Student: A phenylalanine on a helix of the target, a bacterial BrnT family toxin, sits among several nanobody side chains. Here are the sequences, each numbered sequentially rather than by an antibody scheme.

Target: MVYKGRQITFEEACSTFFDDYAVTIEDIGHYDEQRLLTTGMSKDFRLLTVVWVESNDTFRLITAFEPTKDQQRRYEYAKRNS

Starting nanobody: QVQLQESGGGLVQAGGSLRLSCAASGHTKSFRIMGWFRQAPGKEREFVGAIFISDGSPSYADSVKDRFTISRDNAKNTVYLEMNNLKPEDTAVYYCAAIKALERTGNSITVKIYWGQGTQVTVSS

Computed backbone of the complex, before any changes:
């Protein structure tokens, strides 16, 4: 997966969870599982949205991509009001 | 079984230094990230820093960026947190964490986060 000319690695996607300002919401889609969307700053200093599912003592990273405008605004609002 | 054991915590005067160690045992070959979190009384656990196994690069929370250093000894599966110029607000229980990749299906990867028991760091003024 390429974002702004760079591939998004598994480790970079995971690094978004280390951002204290990361915002997680439920992905309102018609899935058989409850997917979550986390928008956060990566270790490479770019904002990413990561799709994941929590299951028992594990979780599954599905994909990562450039945040939508709404996701970016939600992140910036939460960071400003933290 | 994967186990993480922290050591090196203690009481130190403000401006002082401490070095925390986190020794990992068990099936550690698929670790992708190792790092440190901390939790002060009455607060949420927060990220401190991590090291990324694939390229050895570190990442730090802004509050500690110029004062803390993460390093790793690959031969011993041990991660260190060198804490310098400690401040009273650094007082917390410090937890080691490791992210292990379990399986891959297409672009999807199942992971597990392992946590240590924690080691107390107390910085007196």
């Amino acid at each position: 997966m390429v974002y702004k000319g760079r591939q998004i690695t598994f480790e970079e996607a995971c690094s978004t969870f280390f951002d204290d300002y990361a915002v997680t919401i439920e992905d309102i889609g018609h899935y058989d599982e409850q997917r979550l969307l986390t928008t956060g700053m990566s270790k490479d200093f770019r904002l990413l949205t990561v799709v994941w599912v929590e299951s028992n003592d594990t979780f599954r990273l599905i994909t990562a991509f450039e945040p939508t405008k709404d996701q970016q605004r939600r992140y910036e609002y939460a960071k400003r009001n933290s | 079984q994967v186990q993480l054991q922290e050591s090196g915590g203690g009481l130190v005067q403000a401006g002082g230094s401490l070095r925390l160690s986190c020794a990992a045992s068990g099936h550690t070959k698929s670790f992708r990230i190792m790092g440190w979190f901390r939790q002060a009384p009455g607060k949420e656990r927060e990220f401190v820093g991590a090291i990324f196994i694939s390229d050895g690069s570190p990442s730090y929370a802004d509050s500690v960026k110029d004062r803390f250093t993460i390093s790793r000894d690959n031969a011993k599966n041990t991660v260190y947190l060198e804490m310098n110029n400690l401040k009273p607000e650094d007082t917390a229980v410090y937890y080691c964490a490791a992210i292990k990749a379990l399986e891959r299906t297409g672009n999807s990867i199942t992971v597990k986060i392992y946590w240590g028991q924690g080691t107390q760091v107390t910085v007196s003024s």

Tutor: That is target F18, surrounded by binder I33, F37, F47, F52 and I99. Nearby, CDR2 meets target E11 and K43, while CDR3 pairs backbone to backbone with the target strand at F59 and L61. Nothing here is measured: every structure and effect on binding is a model's prediction.

Student: Should I expect F52Y, in CDR2, to boost binding?

Tutor: Yes, a boost is predicted, and Y52 joins the running best. Both rings lie against target E11, S15, F18 and K43. The hydroxyl may suit these mostly polar neighbours, though no new contact explains the gain.

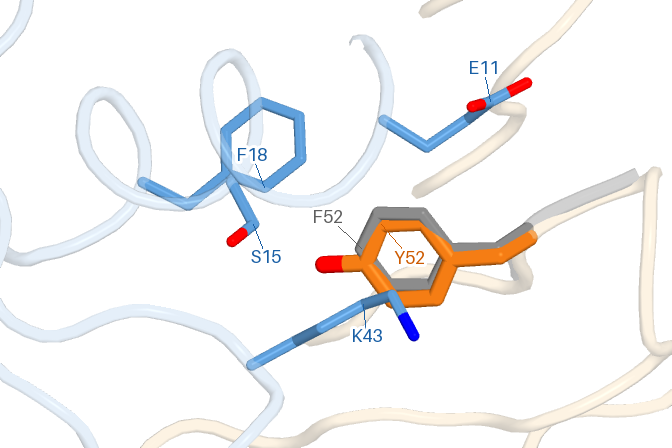
F52Y beside E11, S15, F18 and K43, with the old side chain gray, the new one orange and target residues blue. Dashes in these pictures mark polar contacts in a single prediction; a bond that most other predictions lack is treated as absent in the text.

Student: How does the A50I substitution in CDR2 alter the interaction?

Tutor: The predicted interaction is diminished, so A50 stays. Alanine only grazes target F18. Isoleucine presses against it, but binder Y52 loses touch with that ring, suggesting that the extra bulk crowds an already occupied space.

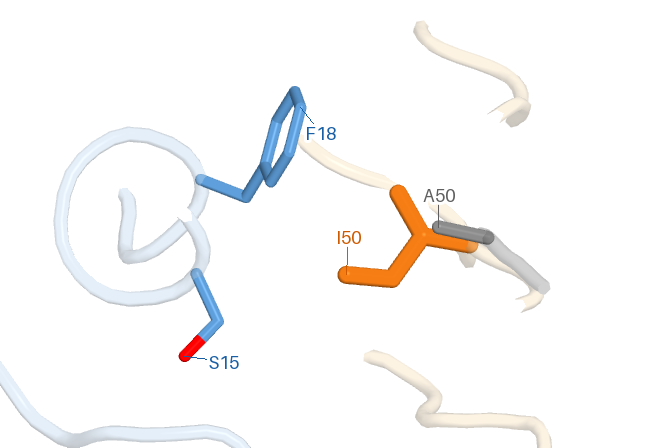
A50I with target S15 and F18.

Student: Could Y52H cost the binder some grip?

Tutor: Yes, the modelled grip loosens sharply, and we keep Y52. With histidine, the complex cannot be modelled reliably. Perhaps its smaller, more polar ring is a poor cover for the target patch spanning E11, S15, F18 and K43.

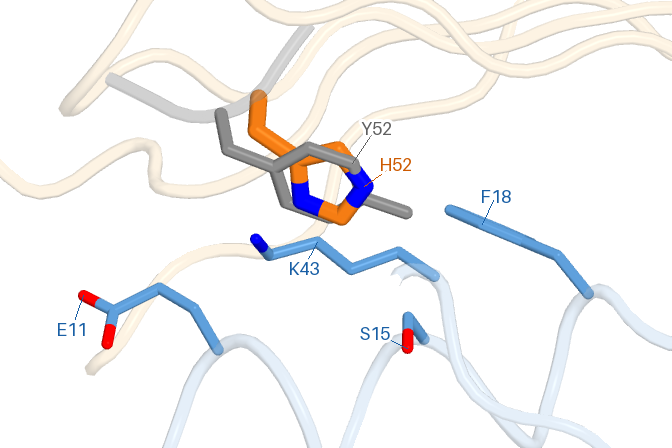
Y52H with target E11, S15, F18 and K43.

Student: Is T110W, in CDR3, likely to help?

Tutor: No, expect little change, and T110 remains. Threonine rests on target T58, whereas tryptophan spreads over target S55, F59 and R60, and binder S108 gains a hydrogen bond to R60. Covering more surface need not improve a design.

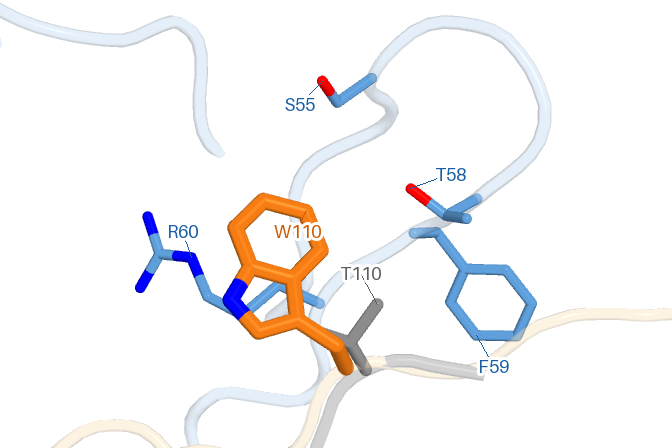
T110W with target S55, T58, F59 and R60.

Student: What does I33E/A50G, spanning CDR1 and CDR2, do to the interaction?

Tutor: It is predicted to be greatly diminished, so neither is kept. I33 touches target E11 and F18, and A50 brushes F18, but the variant has no trustworthy placement. Glutamate might repel E11 and glycine might loosen the fold; this step cannot separate their effects.

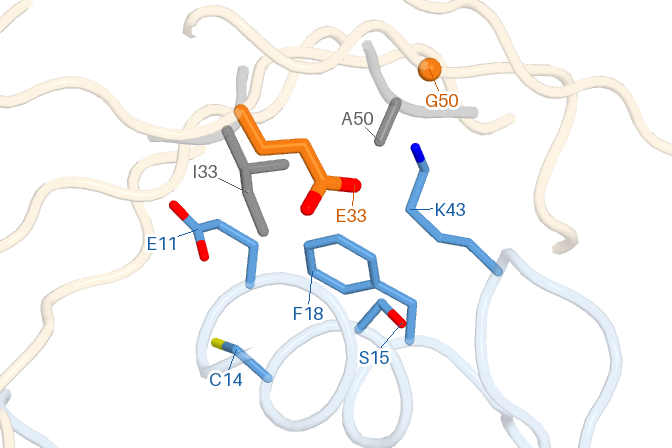
I33E/A50G with target E11, C14, S15, F18 and K43.

Student: Could R32L/S108Q, in CDR1 and CDR3, weaken the hold?

Tutor: No, the computed hold tightens, and both enter the running best. R32 lies against target F10 and forms a salt bridge with E11, while leucine just skims E11 and C14. S108 rests against target R60 and I62; glutamine keeps I62 and hydrogen-bonds to R60.

Elsewhere, binder I33 shifts from E11 to C14 and S15, and binder F47 gains a backbone hydrogen bond to target D20, while Y52 leaves F18 and V111 leaves F10. The salt bridge looks dispensable, but neither substitution can take sole credit.

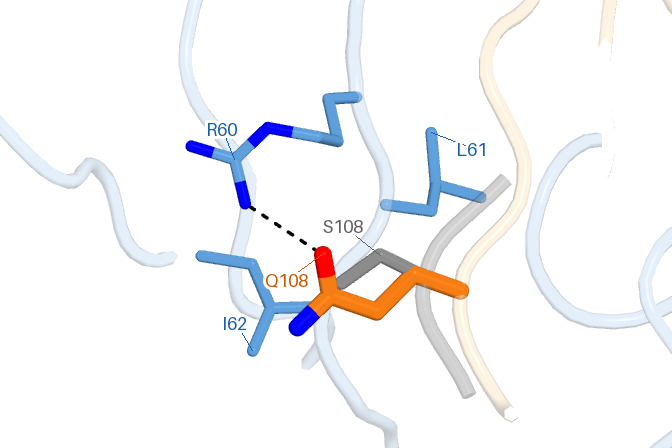
S108Q with target R60, L61 and I62.

Student: Should I expect a boost from Y52W/I109V?

Tutor: No, expect a steep decline, and both are dropped. Tryptophan still meets target E11, S15 and K43. Valine, in CDR3, retains isoleucine's contacts with target F10 and L61, backbone bond included. The contacts explain neither the loss nor which substitution causes it.

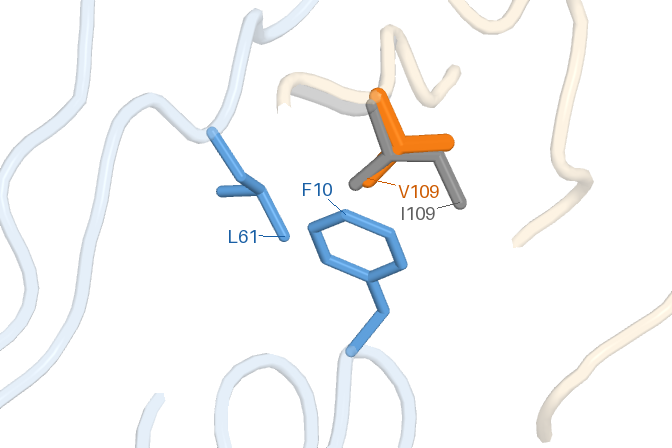
I109V with target F10 and L61.

Student: How does D55L, in CDR2, affect the interaction?

Tutor: It is greatly diminished in the prediction, so D55 stays. Aspartate forms a salt bridge with target K43, while leucine finds no lasting partner. Losing that charge pair is the likely cause.

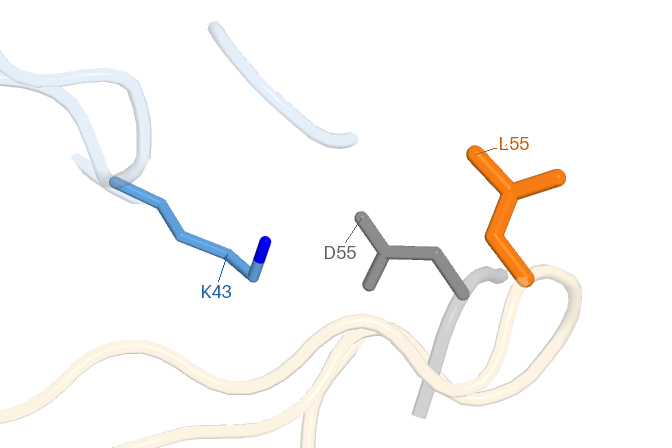
D55L with target K43.

Student: Could V111A, in CDR3, cost any grip?

Tutor: No, the predicted grip stays about as before, and V111 remains. Alanine gives up target C14 but still touches F59 and keeps the backbone hydrogen bond to it. That pairing may matter more than side-chain size.

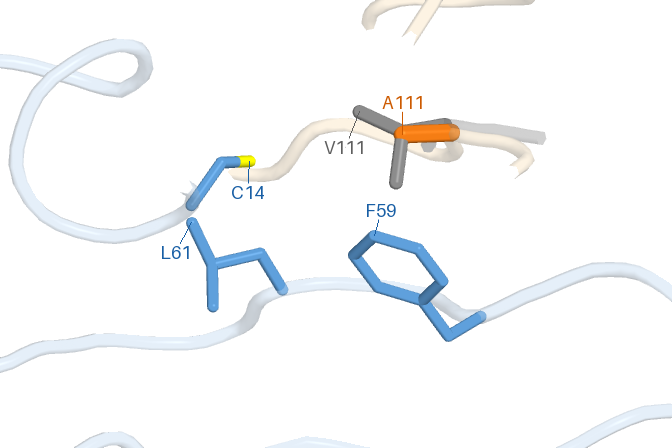
V111A with target C14, F59 and L61.

Student: Would S54N, in CDR2, boost binding?

Tutor: No, expect essentially no change, so we keep S54. Serine hydrogen-bonds to target E11 through both backbone and side chain, whereas asparagine makes only glancing contact. Those bonds appear to add little, perhaps because water competes for them.

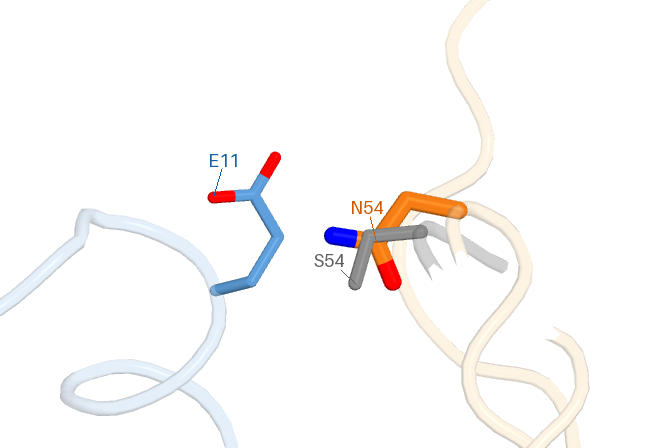
S54N with target E11.

Student: How does I33Y alter the interaction?

Tutor: The modelled interaction is much diminished, and I33 stays. Isoleucine nestles against target C14, S15 and F18. Tyrosine keeps S15 and F18, reaches E11 and K43, and hydrogen-bonds to the E11 backbone. However, it leaves C14, as do binder I99 and V111, so the large ring may disrupt the close fit there.

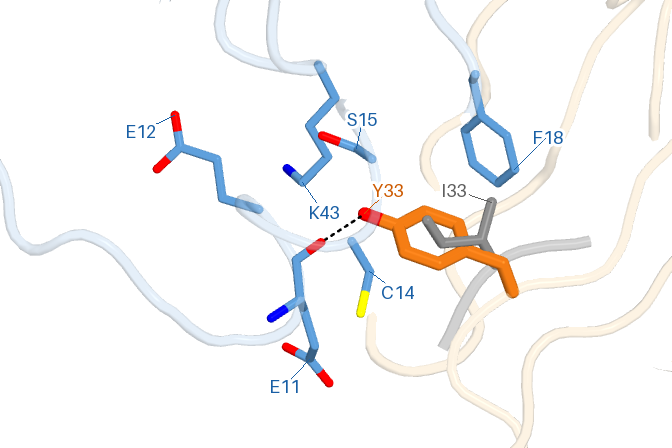
I33Y with target E11, E12, C14, S15, F18 and K43.

Student: Could Y52W/V111D loosen the grip?

Tutor: Yes, drastically by prediction, and neither is carried forward. No dependable complex emerges to inspect. Aspartate would put a charge beside target C14 and F59, a plausible penalty. Yet W52, replacing tyrosine beside target E11, S15 and K43, appears in both unfavorable pairs, so it is suspect too.

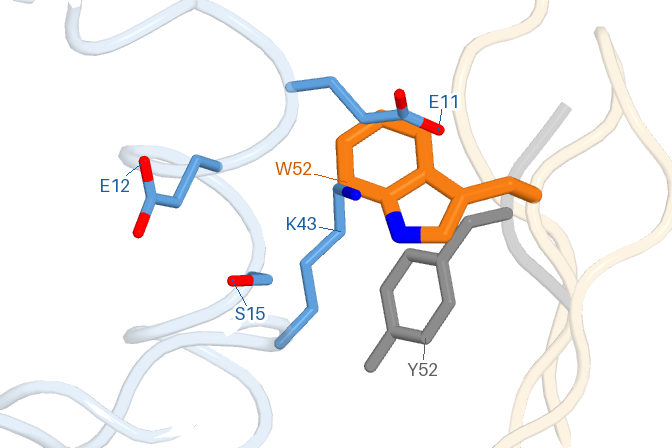
Y52W laid onto the earlier design's pose, with target E11, E12, S15 and K43.

Student: Should I expect D55R to improve binding?

Tutor: No, expect a decline, so D55 is retained. The salt bridge to target K43 gives way to neighbouring positive charges. Leucine fares even worse, though, so the shared loss of aspartate explains the pattern better than repulsion alone.

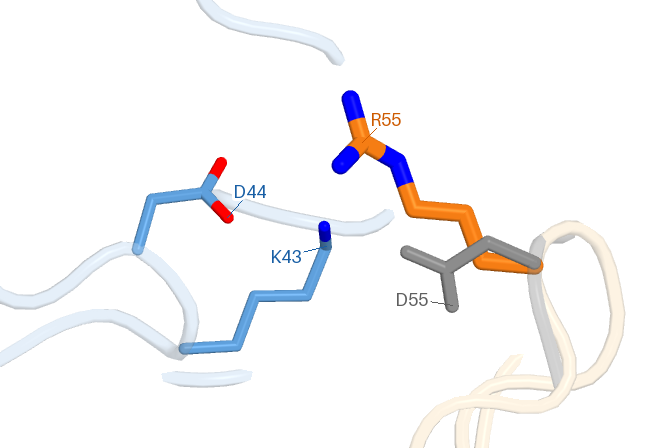
D55R with target K43 and D44.

Student: What does N107I, in CDR3, do to the interaction?

Tutor: The computed interaction is diminished, and N107 stays. Asparagine lightly brushes target M1, F10 and I62, and isoleucine only F10 and I62. Such faint contacts explain little, though a hydrophobic group may gain nothing where it is hardly buried.

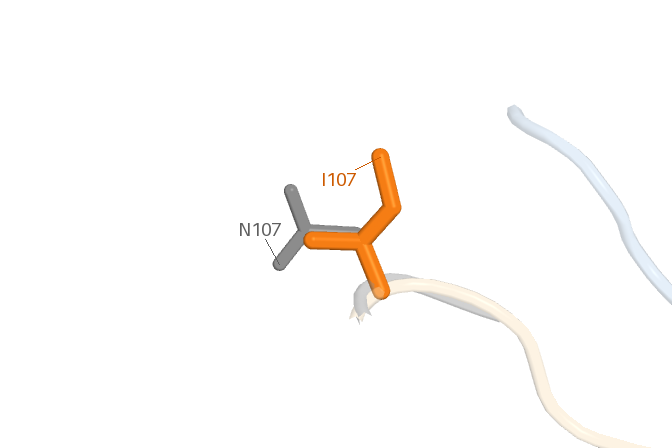
N107I, with no target residue close enough to be drawn.

Student: Could I53G, in CDR2, cost some grip?

Tutor: No, the predicted grip tightens, and G53 joins the running best. The backbone hydrogen bond to target E11 survives, while binder Y52 loses contact with S15. No added contact accounts for the gain; glycine may let the loop settle with less strain.

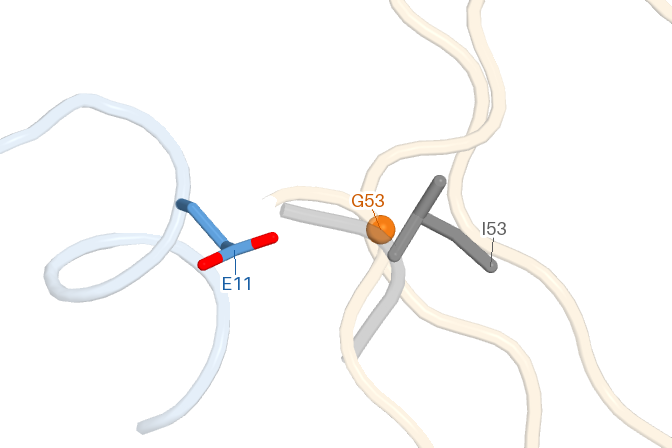
I53G with target E11.

Student: Is a boost likely from the reversion Y52F?

Tutor: No, expect a decline, so Y52 stays. Phenylalanine keeps target E11 and K43 and regains S15, while binder A97 loses F18. This agrees with the first step: the hydroxyl seems useful even without an identified hydrogen bond.

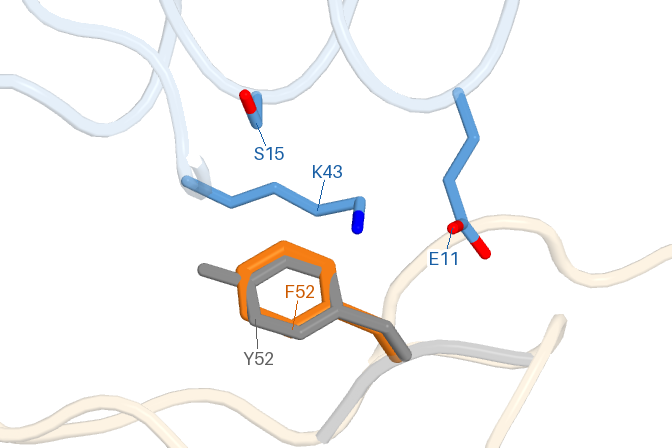
Y52F with target E11, S15 and K43.

Student: How does I33N change the interaction?

Tutor: It is predicted to be greatly diminished, and we keep I33. Asparagine retains target F18 and hydrogen-bonds to the E11 backbone, but loses C14 and S15. Binder L32 gains E11 and Y52 gains S15, while A97 loses F18. As with tyrosine, a new hydrogen bond seems a poor trade for isoleucine's nonpolar fit.

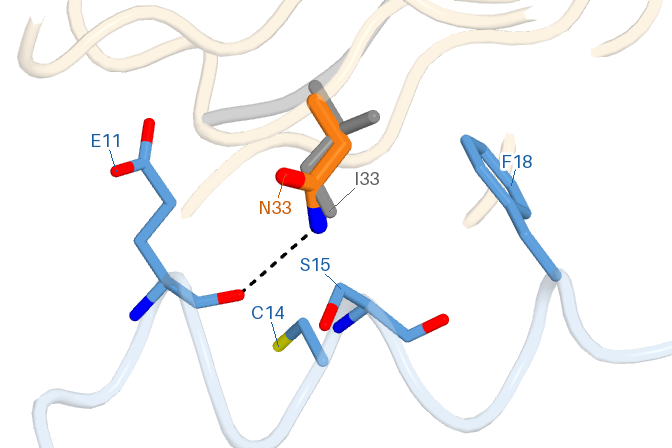
I33N with target E11, C14, S15 and F18.

Student: Could N107Q weaken the grip?

Tutor: No, the modelled grip stays about the same, and N107 remains. Both amides skim target V2, Y3, F10 and I62, with glutamine trading L61 for K4. Given the isoleucine result, polarity may matter more than length here.

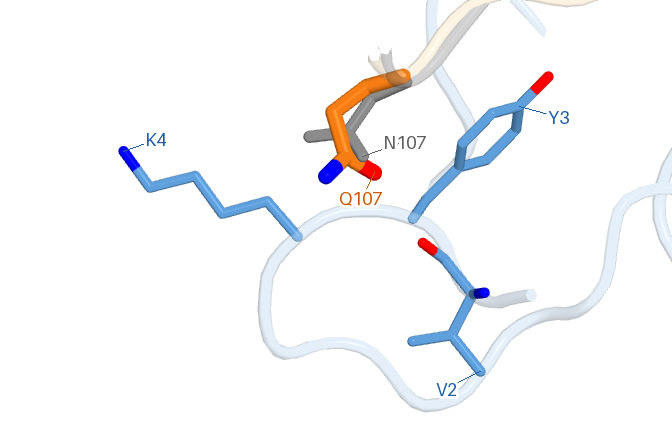
N107Q with target V2, Y3 and K4.

Student: Which design comes out best overall?

Tutor: The one carrying R32L/F52Y/I53G/S108Q. It is predicted to be far better than the start, with a confidently modelled interface.

Final nanobody: QVQLQESGGGLVQAGGSLRLSCAASGHTKSFLIMGWFRQAPGKEREFVGAIYGSDGSPSYADSVKDRFTISRDNAKNTVYLEMNNLKPEDTAVYYCAAIKALERTGNQITVKIYWGQGTQVTVSS

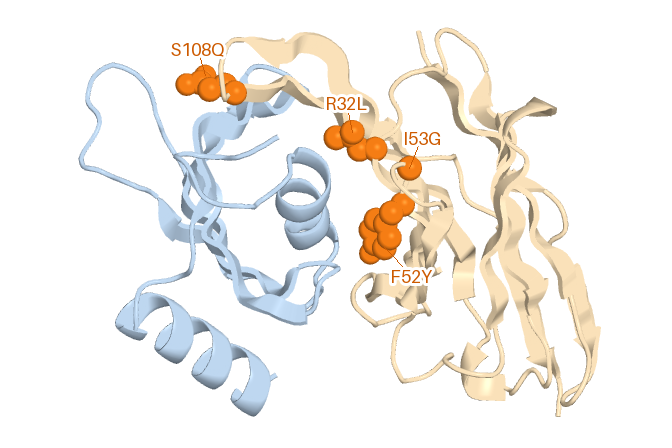
The whole final complex, with the target pale blue, the binder pale orange and side chains that differ from the start as orange spheres.

Student: So what does this target want from a binder?

Tutor: The predictions favor a close nonpolar fit around target C14 and F18. Binder I33 and I99 touch both, with F37, F47 and A97 also meeting F18. Isoleucine suits position 33, and alanine suits 50.

Beside target E11 and K43, they favor tyrosine at 52 and glycine at 53. Aspartate is preferred at 55, although its salt bridge to K43 is not among the final design's contacts.

Along the target strand, binder I109 and V111 pair with L61 and F59, their side chains also covering F10 and C14. Q108 hydrogen-bonds to R60 and is favored together with L32. Positions 54, 110 and 111 tolerate asparagine, tryptophan and alanine respectively, and 107 accepts either amide.

The predictions argue against tyrosine or asparagine at 33, isoleucine at 50 or 107, histidine at 52, and leucine or arginine at 55. E33, G50, W52, V109 and D111 appear only in unfavorable pairs, so their individual effects remain uncertain.